A lysine projects from the N-terminal helix of the target, a DUF4258 domain-containing protein from Paenibacillaceae, and forms a salt bridge with the starting binder, a 117-residue nanobody. The site extends across that helix to neighbouring strands and loops. All structures and binding changes described here are computational predictions, not experimental observations.

Target sequence: MNQDDAILKVIKKLSDLGSYILTNHATDQRIVRGMSIQDVEDVLCNPTKIIRTDVINSISTYKIEGGFKKQRLAVEISGQNVVIVITAMD

Starting nanobody: QVQLQESGGGLVQPGGSLRLSCAASGSRVRGKVVGWYRQAPGKQREPVAISLLEDSTEYAEPVKGRFTISRDNAQNKVYLQMNSLKPEDTAVYYCWLLDLRTGSDSWGQGTQVTVSS

Structure prediction before any mutation:
Amino acid sequence: MNQDDAILKVIKKLSDLGSYILTNHATDQRIVRGMSIQDVEDVLCNPTKIIRTDVINSISTYKIEGGFKKQRLAVEISGQNVVIVITAMD
Amino acid sequence: QVQLQESGGGLVQPGGSLRLSCAASGSRVRGKVVGWYRQAPGKQREPVAISLLEDSTEYAEPVKGRFTISRDNAQNKVYLQMNSLKPEDTAVYYCWLLDLRTGSDSWGQGTQVTVSS
């Protein structure tokens, strides 16, 4: 199991348990891109790959792809093991 | 800076048991992904036991039912209980820690486990 696989497995596990939140920005951006809450949850509960990882102030933001529609979200994982959806993206 | 120090390796007869310990500093083990990898001579390092979260563990198929990973958050340690040891378990065992918030991982120096008659 490589590092990306571990990250995706943790995102899935936390999301299956309901341990995720959306920022106000992510909520705005999902609406702009026509994503329902169910679409966001489908990505979080069925992540398939990490497109890239951005590091800002020593915190990693993971751009993930997943779900039936192969949609993309930028997420962080807090120190309290909550998935934080930062934005929806192309 | 995260540092991991393994201990508890040694020589043991087949069927015996060992408990490996990993002392962490510079990071709490609580809330991190932690695990044990091993590397036998001439082979690639392979995962043995991974604790993804406090209650979520994955084991390599050859060690299921024989090895148990656990943590002590208060002492900031990770353990690997190894029972019913076989010669095939002979390897250097490495402690591993991944911080999901920062995306950084760290490795210990390794501890030798030798299972031999």
């Amino acid at each position: 199991m490589n590092q990306d696989d571990a990250i995706l497995k943790v995102i899935k596990k936390l999301s299956d348990l309901g341990s995720y939140i959306l920022t106000n920005h992510a909520t705005d951006q999902r609406i702009v891109r026509g994503m329902s809450i169910q679409d966001v949850e489908d990505v979080l509960c069925n992540p398939t790959k990490i497109i890239r990882t951005d590091v800002i102030n020593s915190i990693s933001t993971y751009k993930i792809e997943g779900g039936f529609k192969k949609q993309r979200l930028a997420v962080e994982i807090s120190g309290q093991n909550v998935v934080i959806v930062i934005t929806a993206m192309d | 800076q995260v540092q991991l120090q393994e201990s508890g390796g040694g020589l043991v007869q087949p069927g015996g048991s060992l408990r490996l310990s990993c002392a962490a500093s510079g990071s709490r083990v609580r809330g991190k992904v932690v695990g044990w990898y091993r590397q036998a001579p001439g082979k690639q390092r392979e995962p043995v036991a991974i604790s993804l979260l406090e209650d979520s563990t994955e084991y390599a198929e050859p060690v299921k039912g024989r090895f148990t990973i656990s943590r002590d958050n208060a002492q900031n340690k990770v353990y690997l209980q190894m029972n019913s040891l076989k010669p095939e378990d002979t390897a250097v065992y490495y402690c591993w820690l991944l911080d999901l918030r920062t995306g950084s991982d760290s490795w210990g120096q390794g501890t030798q486990v030798t299972v031999s008659s």

Numbering is sequential along each chain, with no antibody scheme. Each round makes one edit to the best nanobody so far, called the template.

Round 1 puts methionine in place of Leu52, in CDR2, and predicted affinity falls far below the template's. Leucine rests against the target's Met1, Ala6, Lys9 and Val10. Methionine keeps only Lys9 and Val10, and binder Leu53 loses target Lys13. A flexible, unbranched chain seems to cover this patch poorly.

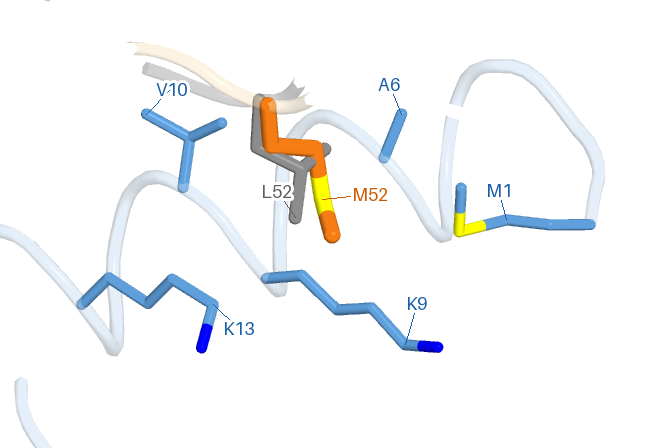
Methionine (orange) in place of Leu52 (gray), with target Met1, Ala6, Lys9, Val10 and Lys13 (blue). The close-ups each come from a single predicted structure, whose polar contacts are dashed; a bond that most other predictions lack is treated as absent in the text.

In round 2, the variant with lysine in place of Ser56, also in CDR2, is modelled to bind far less favorably than the template. Serine lies against target Lys13, while the variant cannot be placed reliably. Repulsion between the lysines is a plausible cause.

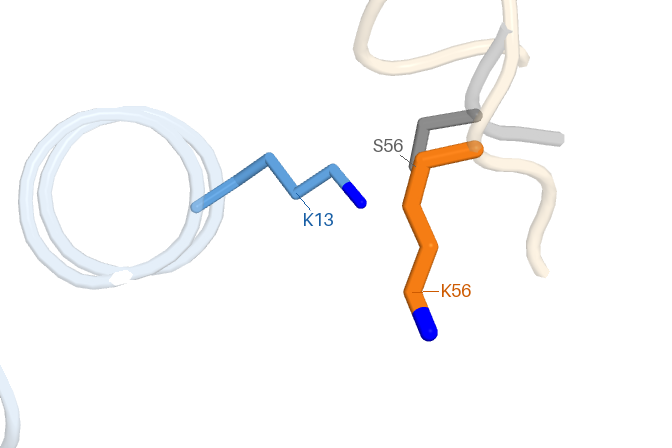
Lysine in place of Ser56, with target Lys13.

Per the model, round 3's valine in place of Ser56 probably boosts affinity. Like serine, valine touches target Lys13, but its nonpolar surface may better suit that lysine's hydrocarbon stem. Val56 enters the template.

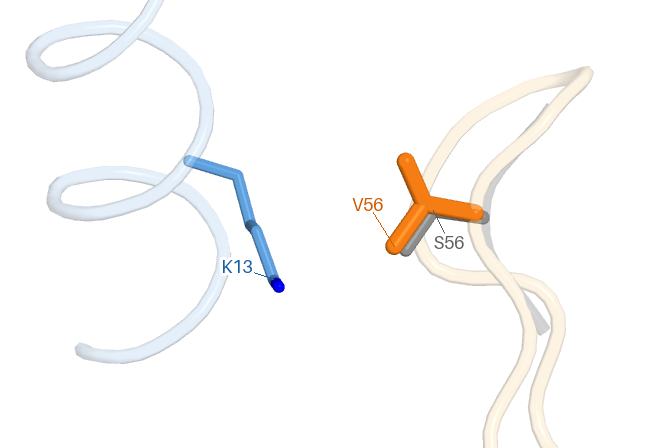
Valine in place of Ser56, with target Lys13.

Round 4 tries histidine in place of Arg101, in CDR3, which is expected to leave binding about the same. Both residues touch target Ile59 and form a backbone-to-backbone hydrogen bond with Ser60. Histidine also reaches the target's Ser78 and Gly79 and bonds to the Ile77 backbone, without evident benefit. The template keeps arginine.

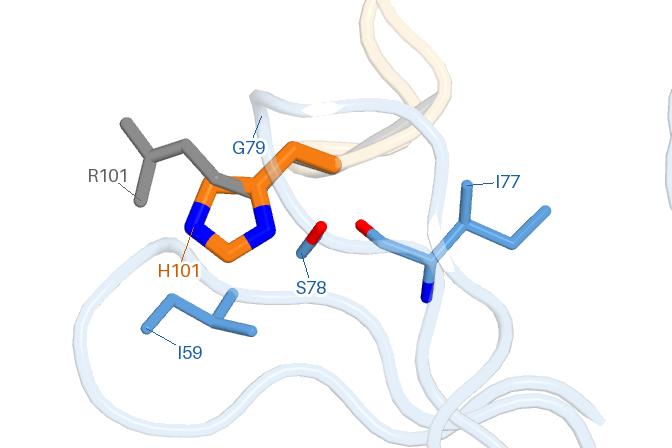
Histidine in place of Arg101, with target Ile59, Ile77, Ser78 and Gly79.

Round 5, tryptophan in place of Glu58 in CDR2, is a large predicted regression from the template. Glutamate lies along target Lys9 and forms the salt bridge with it. Tryptophan contacts target Met1 instead, which apparently cannot make up for the lost charge pair.

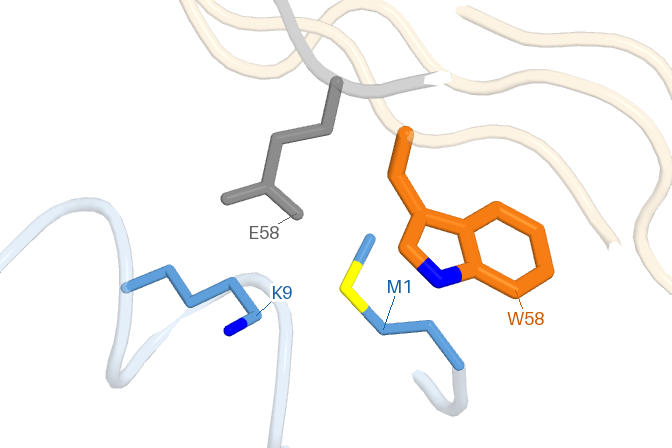
Tryptophan in place of Glu58, with target Met1 and Lys9.

With aspartate in place of Leu52 in round 6, computed affinity declines steeply. The template's leucine covers target Ala6, Lys9 and Val10, and the variant yields no trustworthy arrangement. Burying a charge against this largely nonpolar patch is probably costly, even with Lys9 nearby.

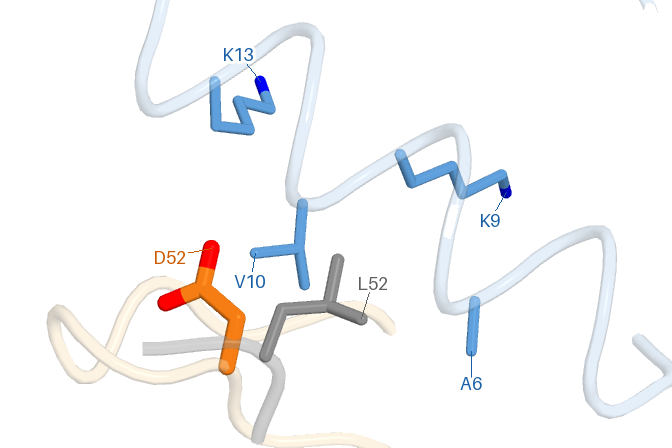
Aspartate in place of Leu52, laid onto the template's pose, with target Ala6, Lys9, Val10 and Lys13.

In round 7's modelled complex, the variant with phenylalanine in place of Gly31, in CDR1, binds more favorably than the template. Glycine only grazes target Asn81. Phenylalanine settles against Gln80 and Asn81, and its backbone hydrogen-bonds to Asn81. The ring likely supplies contact surface that glycine lacks, and Phe31 is carried forward.

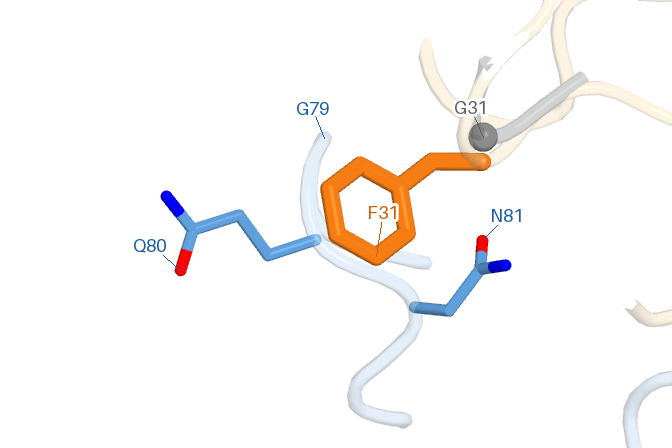
Phenylalanine in place of Gly31, with target Gly79, Gln80 and Asn81.

Round 8 puts isoleucine in place of Leu52, which the model suggests lowers affinity sharply. Isoleucine retains target Lys9 and Val10 but misses Ala6, and binder Glu58 loses the contact it now has with target Met1. The isomers share size and greasiness, so the position of the branch appears to matter.

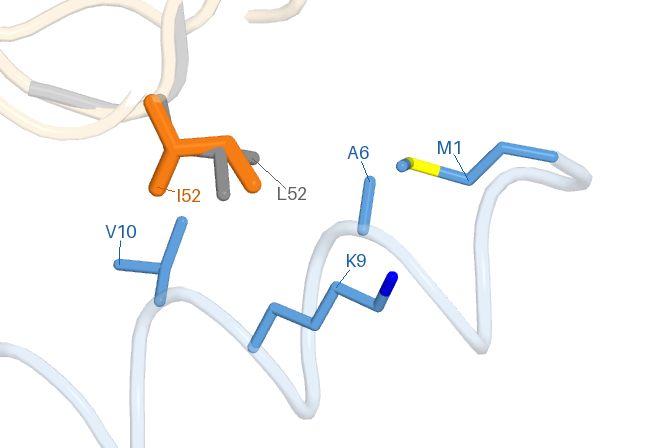
Isoleucine in place of Leu52, with target Met1, Ala6, Lys9 and Val10.

The thing to know about round 9, serine in place of Asp105 in CDR3, is that it is predicted to strengthen the interaction. Aspartate hardly meets target Gln3, whereas serine hydrogen-bonds to it. A small hydroxyl seems better placed to pair with that amide. Ser105 joins the template.

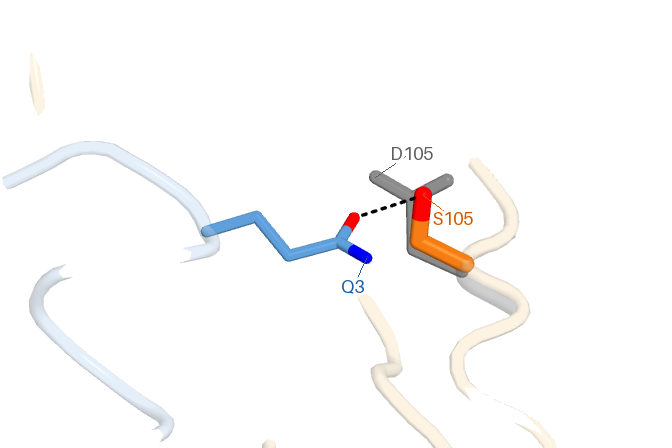
Serine in place of Asp105, with target Gln3.

Round 10, threonine in place of Ser105, is a computed step back from the template. The hydrogen bond to target Gln3 gives way to a glancing touch, although binder Leu52 regains target Met1. Threonine's extra methyl may turn the hydroxyl away from its partner, and serine stays.

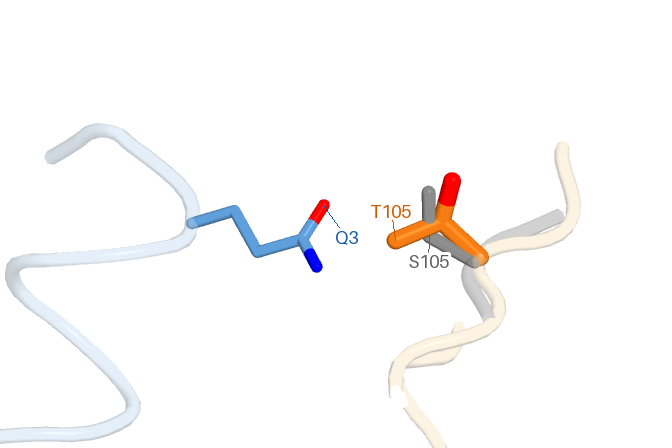
Threonine in place of Ser105, with target Gln3.

For lysine in place of Arg101, in round 11, predicted affinity shows no real departure from the template. Arginine at this stage leans on target Ser78, and lysine leans on Ile59. Both keep the main-chain hydrogen bond with target Ser60, which may matter more than where the side chain lies. The edit is not kept.

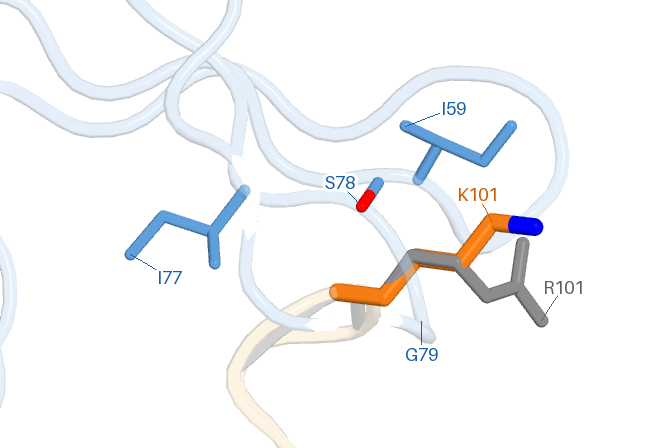
Lysine in place of Arg101, with target Ile59, Ile77, Ser78 and Gly79.

Round 12's variant, with asparagine in place of Arg101, is modelled to bind about as favorably as the template. It preserves the contacts with target Ser60 and Ser78 and adds a hydrogen bond to the Ile77 backbone. Positive charge looks dispensable here, and the new bond may only replace one with water. Arginine remains.

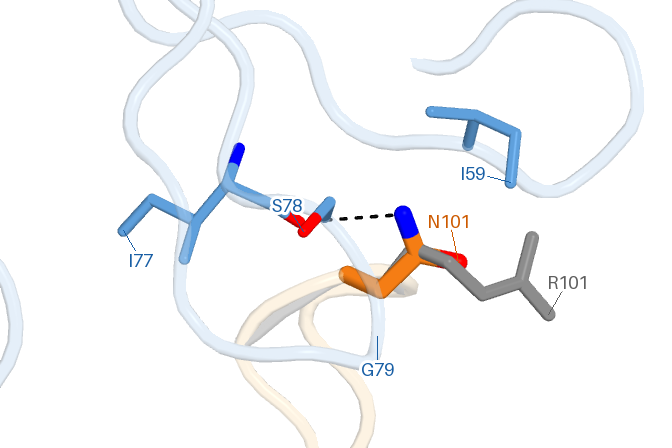
Asparagine in place of Arg101, with target Ile59, Ile77, Ser78 and Gly79.

Per the model, round 13's tryptophan in place of Leu100, in CDR3, probably lowers affinity greatly. Leucine nestles among target Ile7, Val10 and Ile77, with its backbone bonded to Tyr62. Tryptophan keeps all but Ile7, and adds target Asn81 and a bond to the Ser78 backbone. Nearby, binder Phe31 gains target Gly79, binder Leu98 takes over Ile7, and binder Arg101 leaves Ser78. The reshuffling suggests a ring too bulky for the space between helix and strand, despite its new contacts.

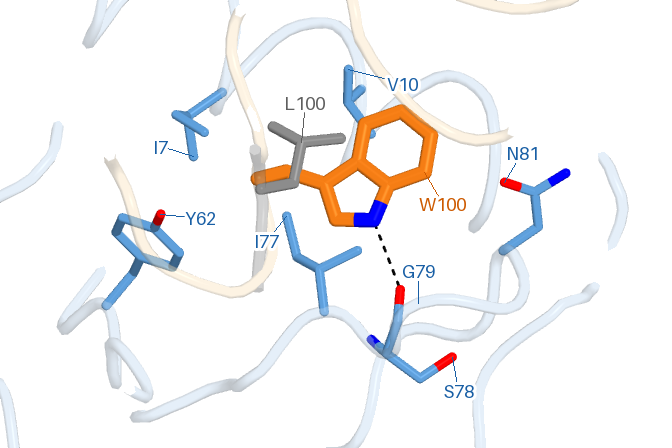
Tryptophan in place of Leu100, with target Ile7, Val10, Tyr62, Ile77, Ser78 and Asn81.

Round 14 tries asparagine in place of Leu52, which is expected to weaken the interaction severely. Asparagine merely brushes target Ala6, Lys9 and Val10, where leucine sits snugly. Binder Phe31 also loses target Gln80, binder Val56 loses Lys13, and the framework's Tyr37 loses its hydrogen bond to the target's Met1 backbone. A polar residue here seems to loosen the wider interface.

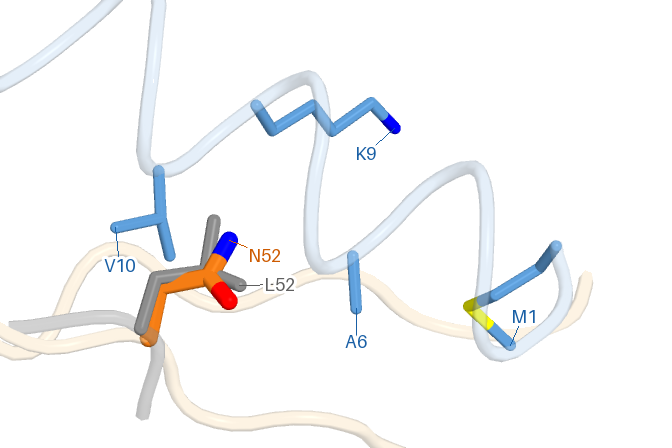
Asparagine in place of Leu52, with target Met1, Ala6, Lys9 and Val10.

Round 15, methionine in place of Glu58, is a major regression in predicted binding. Methionine touches target Met1 and Lys9 just as glutamate does, but forms no salt bridge. This points to the charge pair more cleanly than the tryptophan edit at this position does.

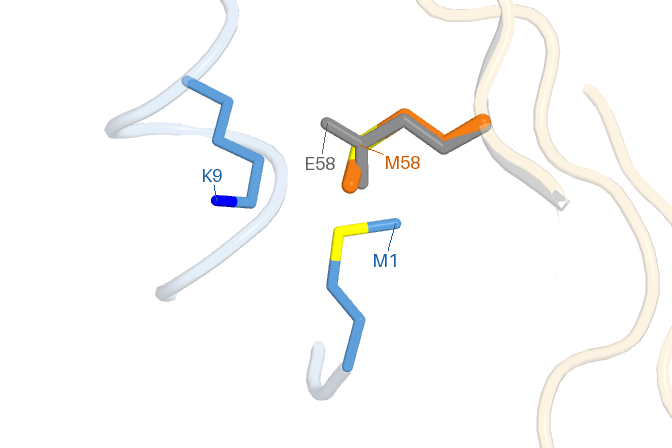
Methionine in place of Glu58, with target Met1 and Lys9.

With arginine in place of Leu53 in CDR2, round 16 brings a large decline in computed affinity. Arginine keeps leucine's contact with target Leu14 and adds a hydrogen bond to Ser19. Binder Leu52 trades target Ala6 for Lys13 and a backbone bond to Asn81, while binder Val56 reaches target Leu17. Binder Phe31 stops resting on Asn81, and binder Tyr37 loses its bond to Met1. Accommodating the long, charged chain appears to shift the nanobody into a poorer fit.

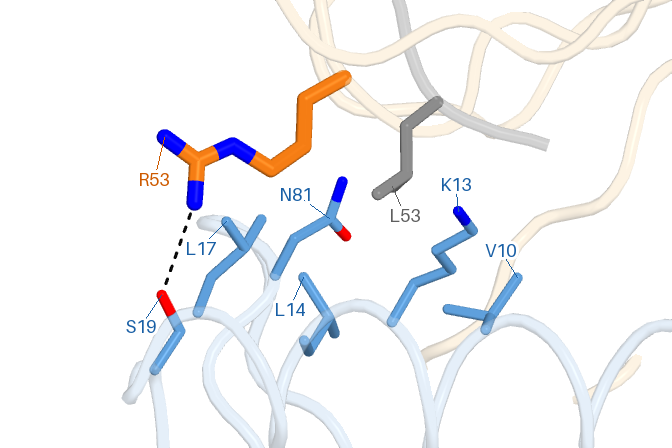
Arginine in place of Leu53, with target Val10, Lys13, Leu14, Leu17, Ser19 and Asn81.

In round 17's modelled complex, the variant with phenylalanine in place of Leu52 binds less favorably than the template. The ring keeps target Ala6, Lys9 and Val10 and adds Met1, which binder Glu58 loses. Covering the whole patch may explain why the loss is milder than for other edits here, while the extra bulk may crowd its neighbours.

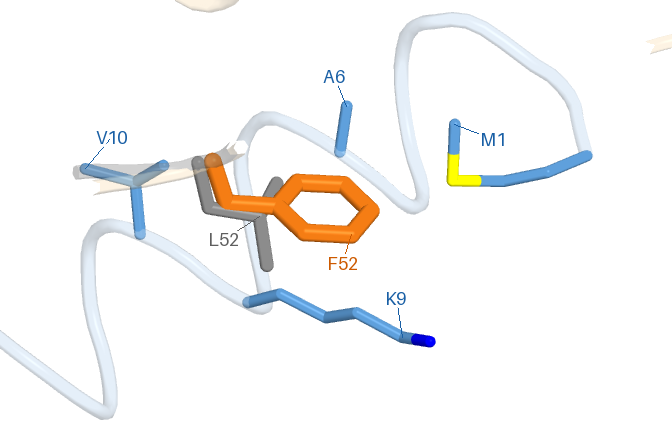
Phenylalanine in place of Leu52, with target Met1, Ala6, Lys9 and Val10.

Round 18 puts serine in place of Thr102, in CDR3, and per the model this probably does little to affinity. Either residue hydrogen-bonds to target Ser60 through its backbone, so the methyl group seems unimportant. The template keeps threonine.

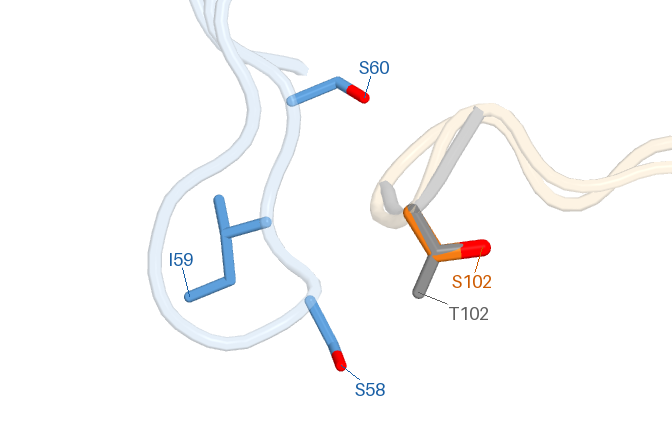
Serine in place of Thr102, with target Ser58, Ile59 and Ser60.

The best design overall carries phenylalanine in place of Gly31, valine in place of Ser56 and serine in place of Asp105. It is predicted to bind far better than the starting nanobody, and its interface is modelled with confidence.

Final nanobody: QVQLQESGGGLVQPGGSLRLSCAASGSRVRFKVVGWYRQAPGKQREPVAISLLEDVTEYAEPVKGRFTISRDNAQNKVYLQMNSLKPEDTAVYYCWLLDLRTGSSSWGQGTQVTVSS

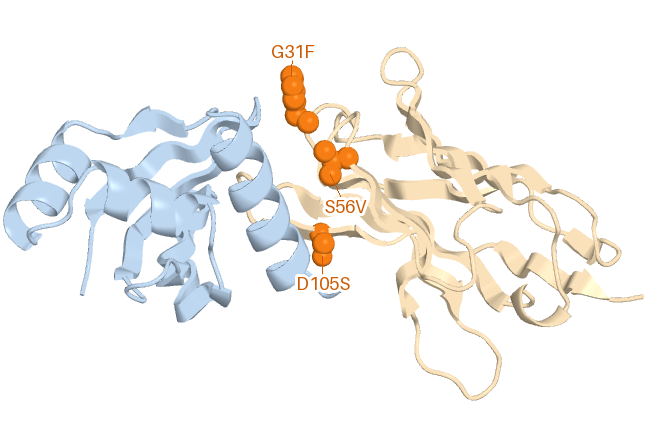
The final complex, with the target in pale blue, the binder in pale orange and the side chains that differ from the start as orange spheres.

Against this target, the predictions favor closely fitted leucines along the helix: binder Leu52 on the target's Ala6, Lys9 and Val10, binder Leu53 on Leu14, and binder Leu100 among Ile7, Val10 and Ile77. They also favor glutamate at binder position 58, paired with target Lys9. Around that core, they prefer an aromatic ring at 31 against target Gln80 and Asn81, a small nonpolar side chain at 56 beside target Lys13, and serine at 105 to bond with target Gln3. Binder positions 101 and 102 hold target Ser60 through their backbones and tolerate the side chains tried.

The edits to avoid, by the same predictions, are those that reshape binder Leu52 or make it polar, put a bulky ring at 100, remove the charge at 58, bring long positive side chains to 53 or 56, or add a branch at 105. Extra contacts alone are a poor guide to predicted affinity, especially when they displace existing ones.